The target is a SnoaL-like domain-containing protein from Cellvibrio, possibly just one domain of it. Its site combines helical residues with neighbouring loops and mixes aromatic and acidic side chains.

Target sequence: MLDQPENILHEKNELLVTRFLTSIFKHQITGQEKTALFSNTLMDTLSCQGFPEFNPQTSTELSGFLNYLLDVFRQPTISINTITADDTTVLIHFRIQGNHHEEFMGLTASCGKLLLTAHIRFTLRENKISEISMYNKHVSLTTNKGYTYELTNQQDPIPQ

Starting nanobody, numbered sequentially along the chain: QVQLQESGGGLVQAGGSLRLSCAASGYTSSIRLMGWYRQAPGKEREFVAAINRGGRTFYADSVKGRFTISRDNAKNTVYLQMNSLKPEDTAVYYCAAILSGTNNFGYWGQGTQVTVSS

In silico complex, binder last:
Amino acid sequence: MLDQPENILHEKNELLVTRFLTSIFKHQITGQEKTALFSNTLMDTLSCQGFPEFNPQTSTELSGFLNYLLDVFRQPTISINTITADDTTVLIHFRIQGNHHEEFMGLTASCGKLLLTAHIRFTLRENKISEISMYNKHVSLTTNKGYTYELTNQQDPIPQ
Amino acid sequence: QVQLQESGGGLVQAGGSLRLSCAASGYTSSIRLMGWYRQAPGKEREFVAAINRGGRTFYADSVKGRFTISRDNAKNTVYLQMNSLKPEDTAVYYCAAILSGTNNFGYWGQGTQVTVSS
């Protein structure tokens, strides 16, 4: 047997999450292409936890939240430091950095570099994302002079 | 407890403008975020826009650039300025709020009808 279905499914689950994040943050797709991505990637109803400001309950709410993040992190750079998957779950350690343009988690907009790291757990049903949980959020701001400030997490973490 | 009262709905021709208001009363100091949802006949309720106490805004893609949400903290009122209206904007518009201690919309108004004729 040369084919191992569980490994293929885990890889597909990882790719689905990675493709979604890079499409939004790296390629910054819009319009019909974004609509197609959301329809192909997300269940219409979502269960989200641990998000700053509000927890999206639909793909439309998630789109609104993601637009907000792109306003906060101008010219963003993302990385996925770790990624693991099983049949129904993808867990990542996510990093986004950008020019701090809007208020975020109590930080007034600045000229500095804003960094967010978080663990994100994606739960999949029917080959689509049905749940997103963010936890272990850490925010830091690096000023033009190189000083770094860290923020206390303002949201209750999702149990691990 | 918080109560939300919408106003400003009505009939308008396509391309026109309308301004909705939502006044909050009760324990309004606990409100962290206020927003608007809409529901067209036979469709699921959908997110439109939201604003937090500091004025930070969130928009659905379908309305970004046409709708503007704003807030008057002294009056505990949020506004939705709707420009370039289209027949597909026809819906009942609901005001909603998130209170301190949660990130979920848990308080809702009764809704106001917006009808955009072609």

All structures and outcomes here are model-based predictions, untested by experiment. Each variant was made from the best design so far, the baseline, and compared with it.

I'd call the first swap, Asn103 to Tyr in CDR3, neutral for predicted binding. Tyrosine kept the packing on target Glu53 and Phe54 and the backbone pairing with target Asn55. It lost asparagine's hydrogen bond to the target's Phe51 backbone, and binder Ile98 slipped off Phe54, at no evident net cost.

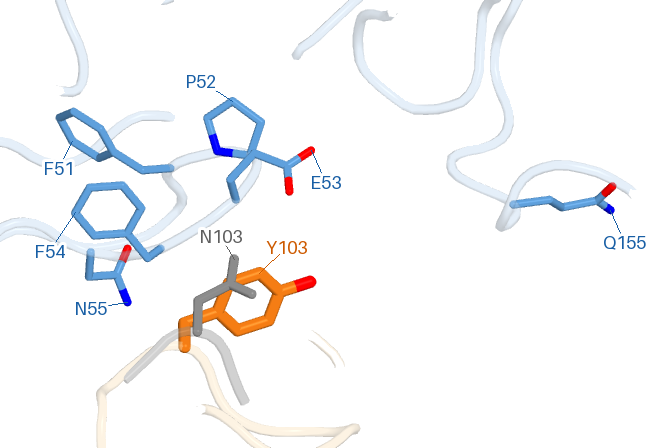
Asn103 to Tyr beside target Phe51 to Asn55, with the old side chain gray, the new one orange and target residues blue. Only one of the repeated predictions is pictured each time, with dashes for its possible hydrogen bonds; the description keeps to bonds found in a majority of the models.

Phe58 to Ile, in CDR2, likely loosened binding. The ring had lain against target Glu53, Phe54 and Tyr68, whereas isoleucine met target Ile8 in a different pose. The smaller side chain probably could not fill that aromatic patch.

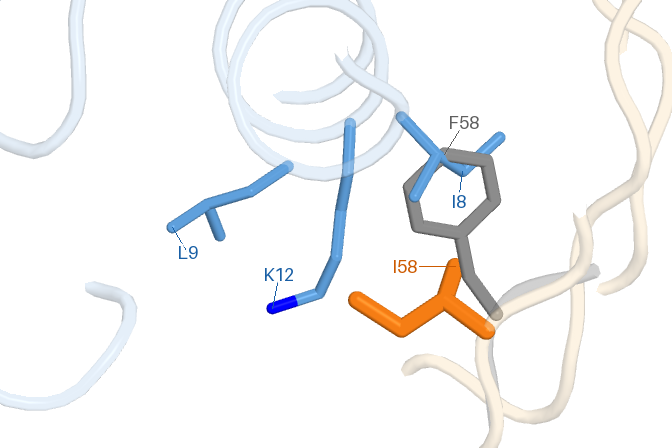
Phe58 to Ile near target Ile8, Leu9 and Lys12, with the old binder laid onto the new pose.

The Asn103 to Thr variant was judged worse in predicted binding. Asparagine's contacts along the target's Phe51 to Asn55 loop gave way to no reliable pose. Threonine branches right beside the backbone, which may hinder the pairing with Asn55.

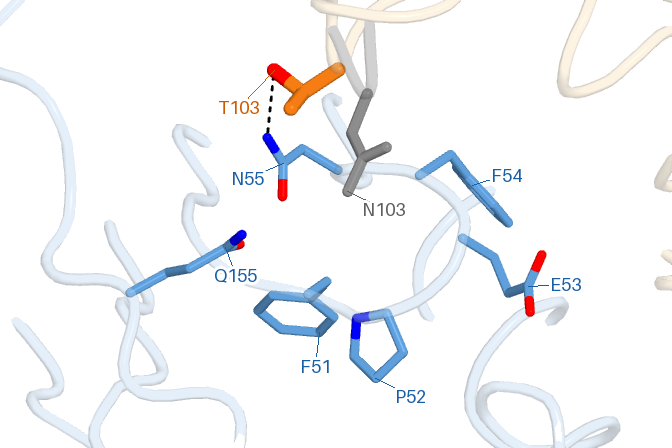
Asn103 to Thr beside target Phe51, Glu53, Phe54 and Asn55.

I'd call Leu33 to Asp with Asn103 to Thr a large predicted loss. The binder could not be placed with confidence. Since threonine alone had cost less, a charge replacing the CDR1 leucine against target Phe54 probably added to the damage.

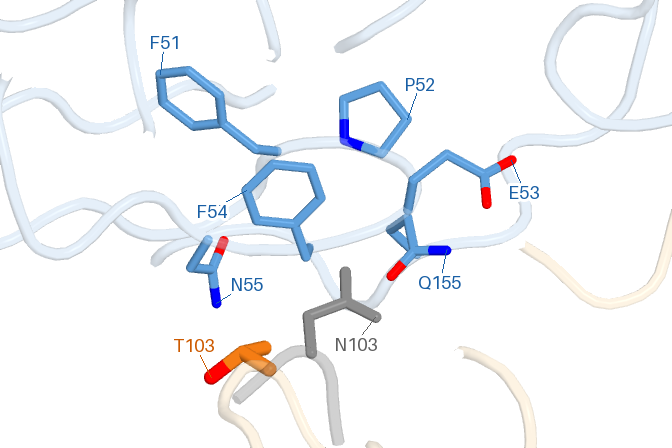
Asn103 to Thr near target Phe51 to Asn55, with the variant laid onto the earlier design's pose.

Tyr59 to Gln, in CDR2, came out likely on par with the baseline. Both residues hydrogen-bonded to target Asn67 through their backbone, which needs no ring.

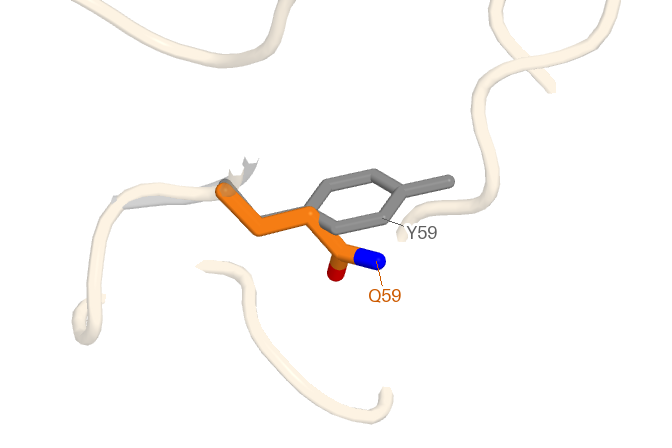
Tyr59 to Gln, with no target residue close enough to draw.

With Asn103 to Val, modelled binding was judged far worse. No dependable pose remained to replace the contacts with the target's Phe51 to Asn55 loop. Valine branches like threonine, and because bulky tyrosine had been tolerated, I suspect shape more than size.

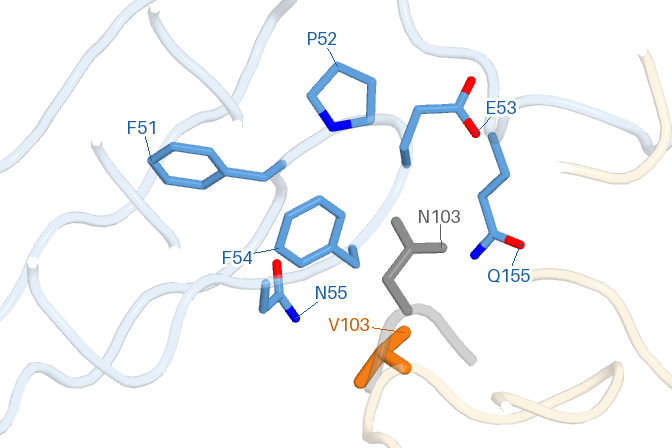
Asn103 to Val beside target Phe51, Glu53, Phe54 and Asn55.

I'd count Leu33 to Tyr with Asn52 to Gly as a heavy predicted loss. Leucine had rested on target Phe54 and the CDR2 asparagine had hydrogen-bonded to target Glu53, but the variant found no convincing pose. Either crowding or the missing amide could be responsible.

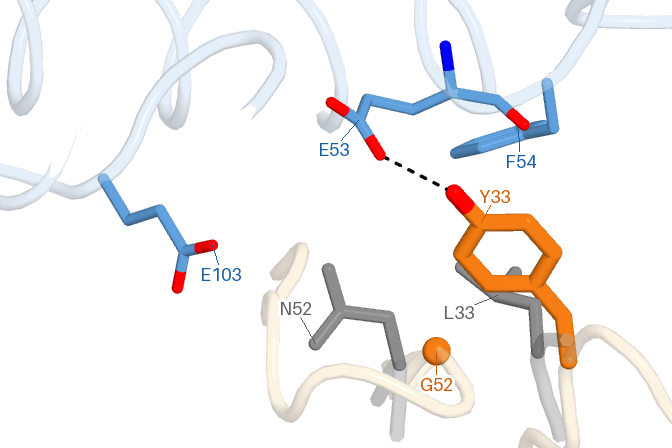
Leu33 to Tyr and Asn52 to Gly near target Glu53, Phe54 and Glu103.

Ile98 to Leu, in CDR3, likely weakened binding. Leucine still packed on target Phe54, but binder Asn103 lost its packing against target Glu53. Moving the branch point may have nudged the loop.

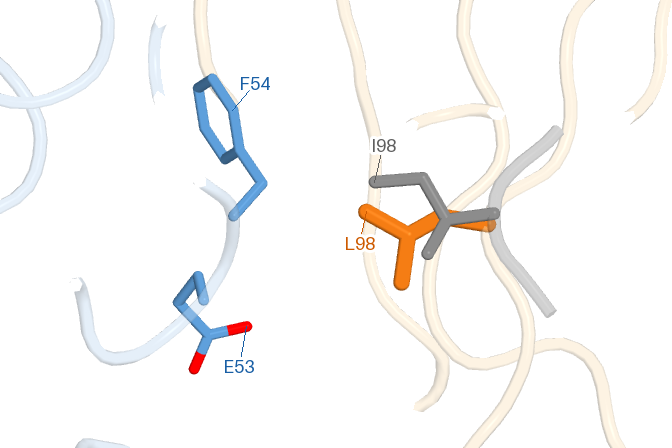
Ile98 to Leu beside target Glu53 and Phe54.

The Arg56 to Phe variant was rated below the baseline in predicted binding. This CDR2 arginine had lain on target Tyr68 and Glu102 and formed a salt bridge with target Asp71. Phenylalanine left the pose uncertain, perhaps because a rigid, nonpolar ring sat badly among the acids.

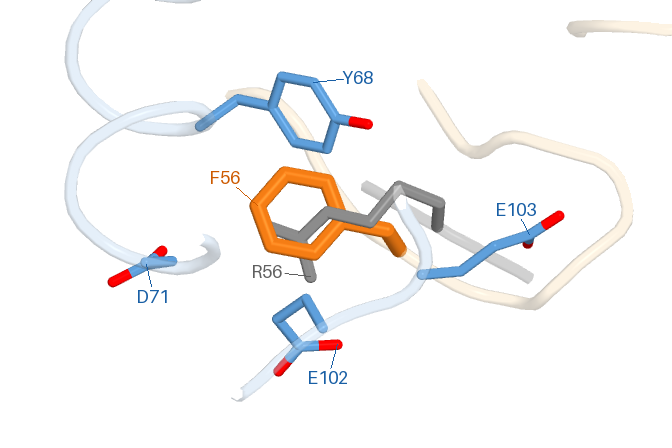
Arg56 to Phe near target Tyr68, Asp71, Glu102 and Glu103.

I'd call Asn52 to Leu a major setback for predicted binding. Leucine is close to asparagine in size but cannot hydrogen-bond to target Glu53, and no reliable pose emerged. That acid seems to need a polar partner.

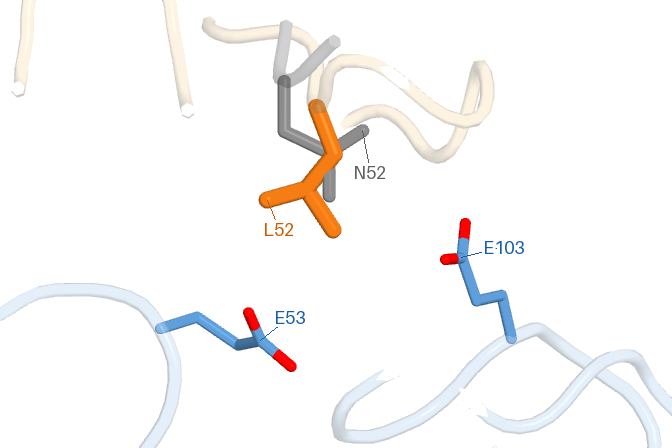
Asn52 to Leu near target Glu53 and Glu103.

Leu33 to Ile with Tyr59 to Asn was predicted to bind far more tightly, and became the baseline. Isoleucine packed on target Glu53 as well as Phe54, while Asn59 kept the backbone bond to target Asn67. These modest changes hardly explain so large a gain, and this variant could not separate the two swaps.

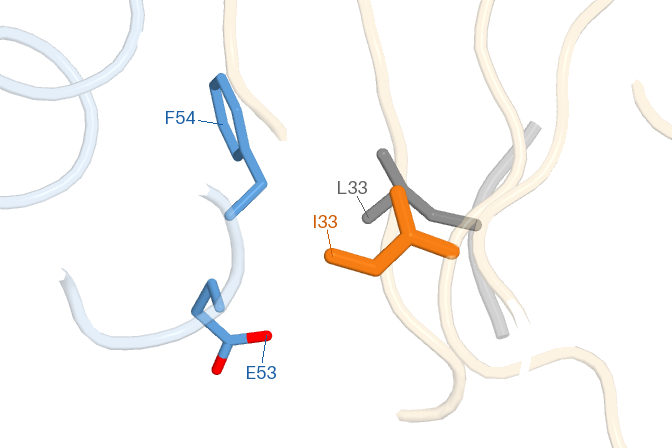
Leu33 to Ile beside target Glu53 and Phe54.

The Asn104 to Arg variant was judged better in modelled binding and was carried forward. In the baseline this CDR3 asparagine only grazed target Asn55 and Gln57. The longer arginine packed on Gln57, possibly outweighing the loss of binder Asp61's hydrogen bond to target Ser63.

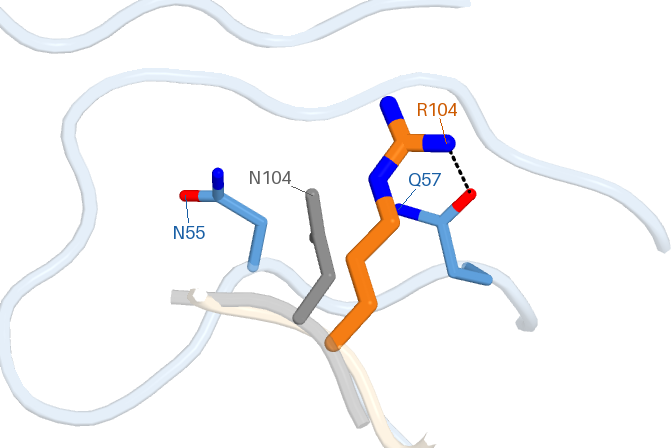
Asn104 to Arg beside target Asn55 and Gln57.

I'd call Arg56 to Gly a predicted gain, and it too joined the baseline. Arginine had packed on target Tyr68 and Glu102, its salt bridge now going to Glu102, while glycine scarcely reached either. The contacts do not explain the improvement, though glycine may ease the CDR2 turn in a way phenylalanine could not.

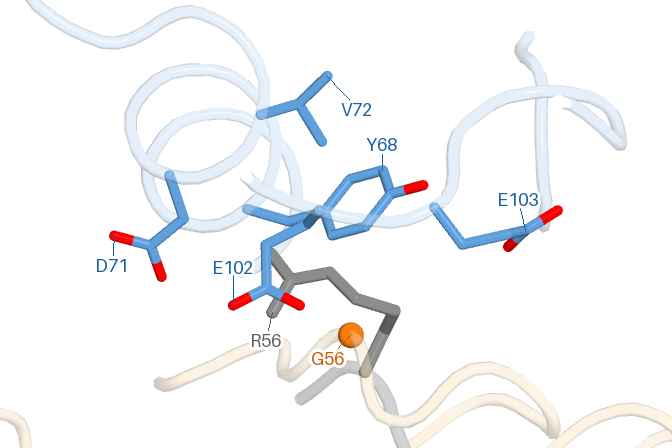
Arg56 to Gly near target Tyr68, Asp71, Glu102 and Glu103.

Arg32 to Thr with Asn103 to Tyr likely made binding much looser. Threonine lost the CDR1 arginine's hydrogen bond to the target's Glu53 backbone and found no steady partner. Tyrosine packed on Glu53 and Phe54 and kept the Asn55 pairing, but the pose shifted, pulling binder Asp61 from target Ser63 and binder Lys64 from target Asn67. Tyrosine's earlier neutrality points toward the loss of Arg32, although the baseline had since changed.

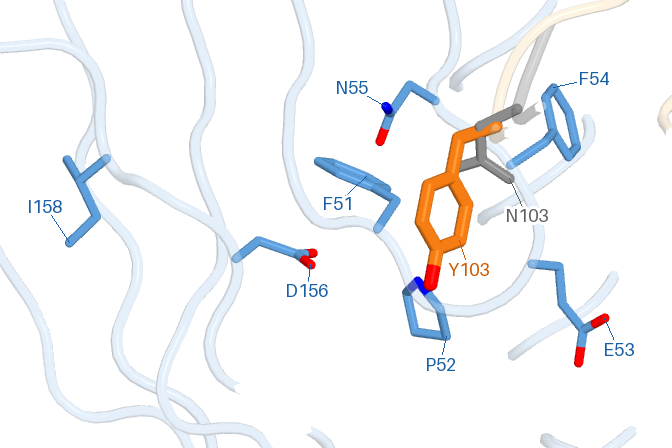
Asn103 to Tyr near target Phe51 to Asn55, Asp156 and Ile158.

The variant combining Asn103 to Ile and Phe105 to Tyr was judged far worse in predicted binding. The original residues had paired with the target's Asn55 backbone and packed on its Phe54, respectively, and now no trustworthy pose was found. Isoleucine branches like threonine and valine, but the added hydroxyl at 105 may share the blame.

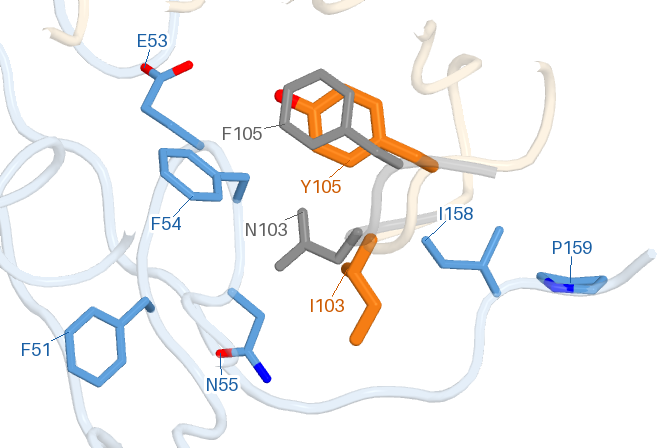
Asn103 to Ile and Phe105 to Tyr near target Phe51, Glu53, Phe54 and Asn55.

I'd call Asn52 to Glu a large predicted loss. Instead of bonding to target Glu53, the residue turned up in a different pose, with a salt bridge to target Lys34 and hydrogen bonds to target Ser63 and Asn67. Repulsion from Glu53 plausibly displaced the binder, and the new contacts did not compensate.

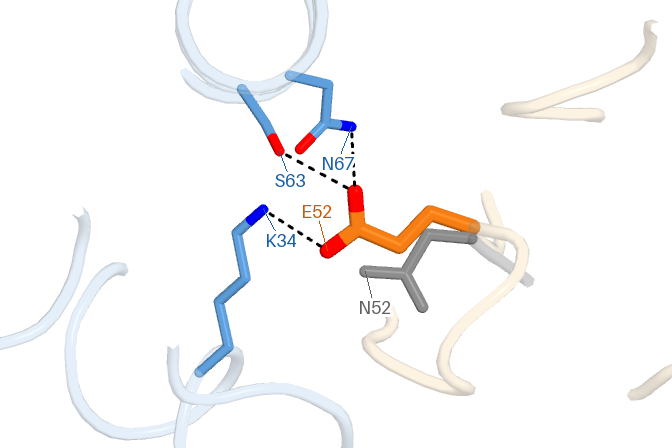
Asn52 to Glu near target Lys34, Ser63 and Asn67, with the old binder laid onto the new pose.

Ile33 to Leu was likely level with the baseline, so isoleucine stayed. Both packed on target Glu53 and Phe54. This hints that Asn59 mattered more in the earlier paired gain, though the background now differed.

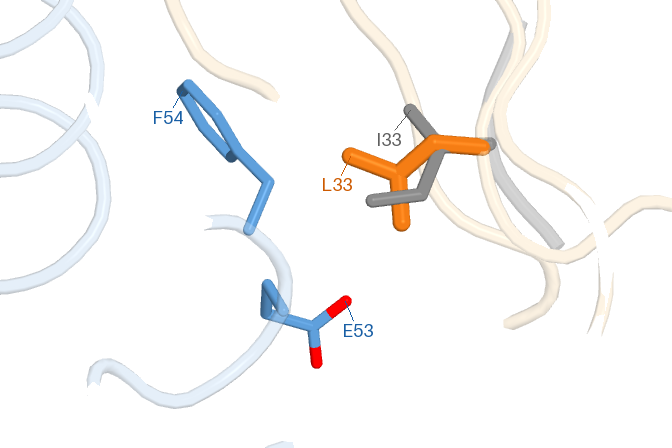
Ile33 to Leu beside target Glu53 and Phe54.

The Arg104 to Asn variant was judged equivalent in predicted binding, and arginine was kept. Packing on target Gln57 faded to a brush with Asn55 and Gln57, while binder Asp61 and Lys64 lost their contacts with target Ser63 and Asn67, respectively. Arginine's earlier advantage therefore seems to depend on context.

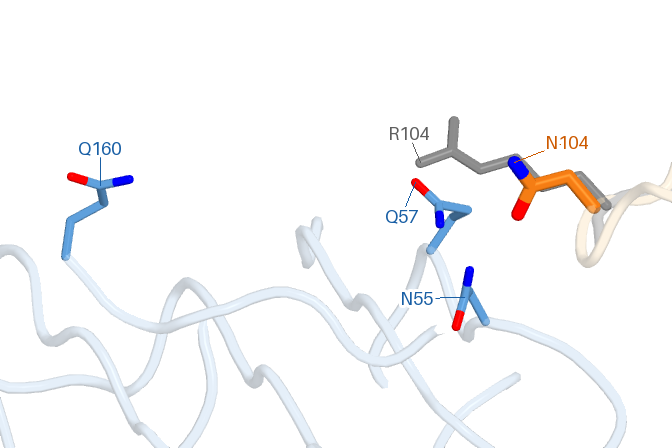
Arg104 to Asn near target Asn55, Gln57 and Gln160.

The best design overall carried Leu33 to Ile, Arg56 to Gly, Tyr59 to Asn and Asn104 to Arg. It was predicted to bind far better than the start, with a confidently modelled interface.

Final sequence: QVQLQESGGGLVQAGGSLRLSCAASGYTSSIRIMGWYRQAPGKEREFVAAINRGGGTFNADSVKGRFTISRDNAKNTVYLQMNSLKPEDTAVYYCAAILSGTNRFGYWGQGTQVTVSS

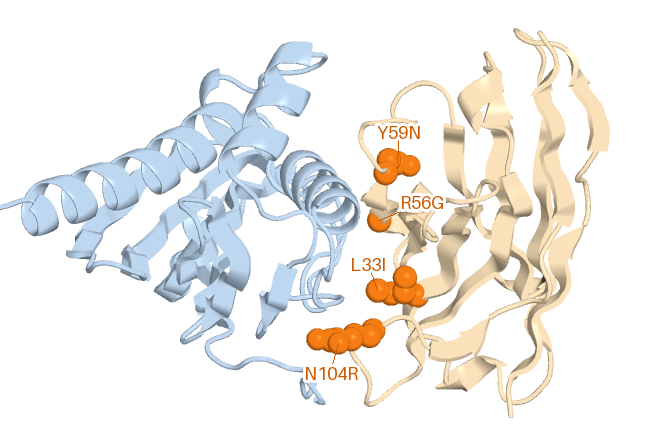
The final complex, with the target pale blue, the binder pale orange and side chains that differ from the start as orange spheres.

For this target, the predictions favor a hydrophobic cluster around its Phe54: Ile or Leu at binder position 33, Ile at 98, Phe at 105, and a Phe58 ring that also reaches the target's Gly64, Phe65 and Tyr68. Target Glu53 is best met by Asn52 at its side chain and probably Arg32 at its backbone. Binder position 103 should preserve the backbone pairing with target Asn55, as Asn does. The favored design also has Gly at 56 and Asn at 59, with either Arg or Asn acceptable at 104.

The framework contributes too, although it was never varied. Binder Tyr37 and Phe47 cover target Glu61, Asp61 forms a salt bridge with target Lys34, and Lys64 rests on target Asn67.

The predictions argue against Thr, Val and probably Ile at 103, Leu or Glu at 52, Ile at 58, Leu at 98, Phe at 56 and probably an acid at 33.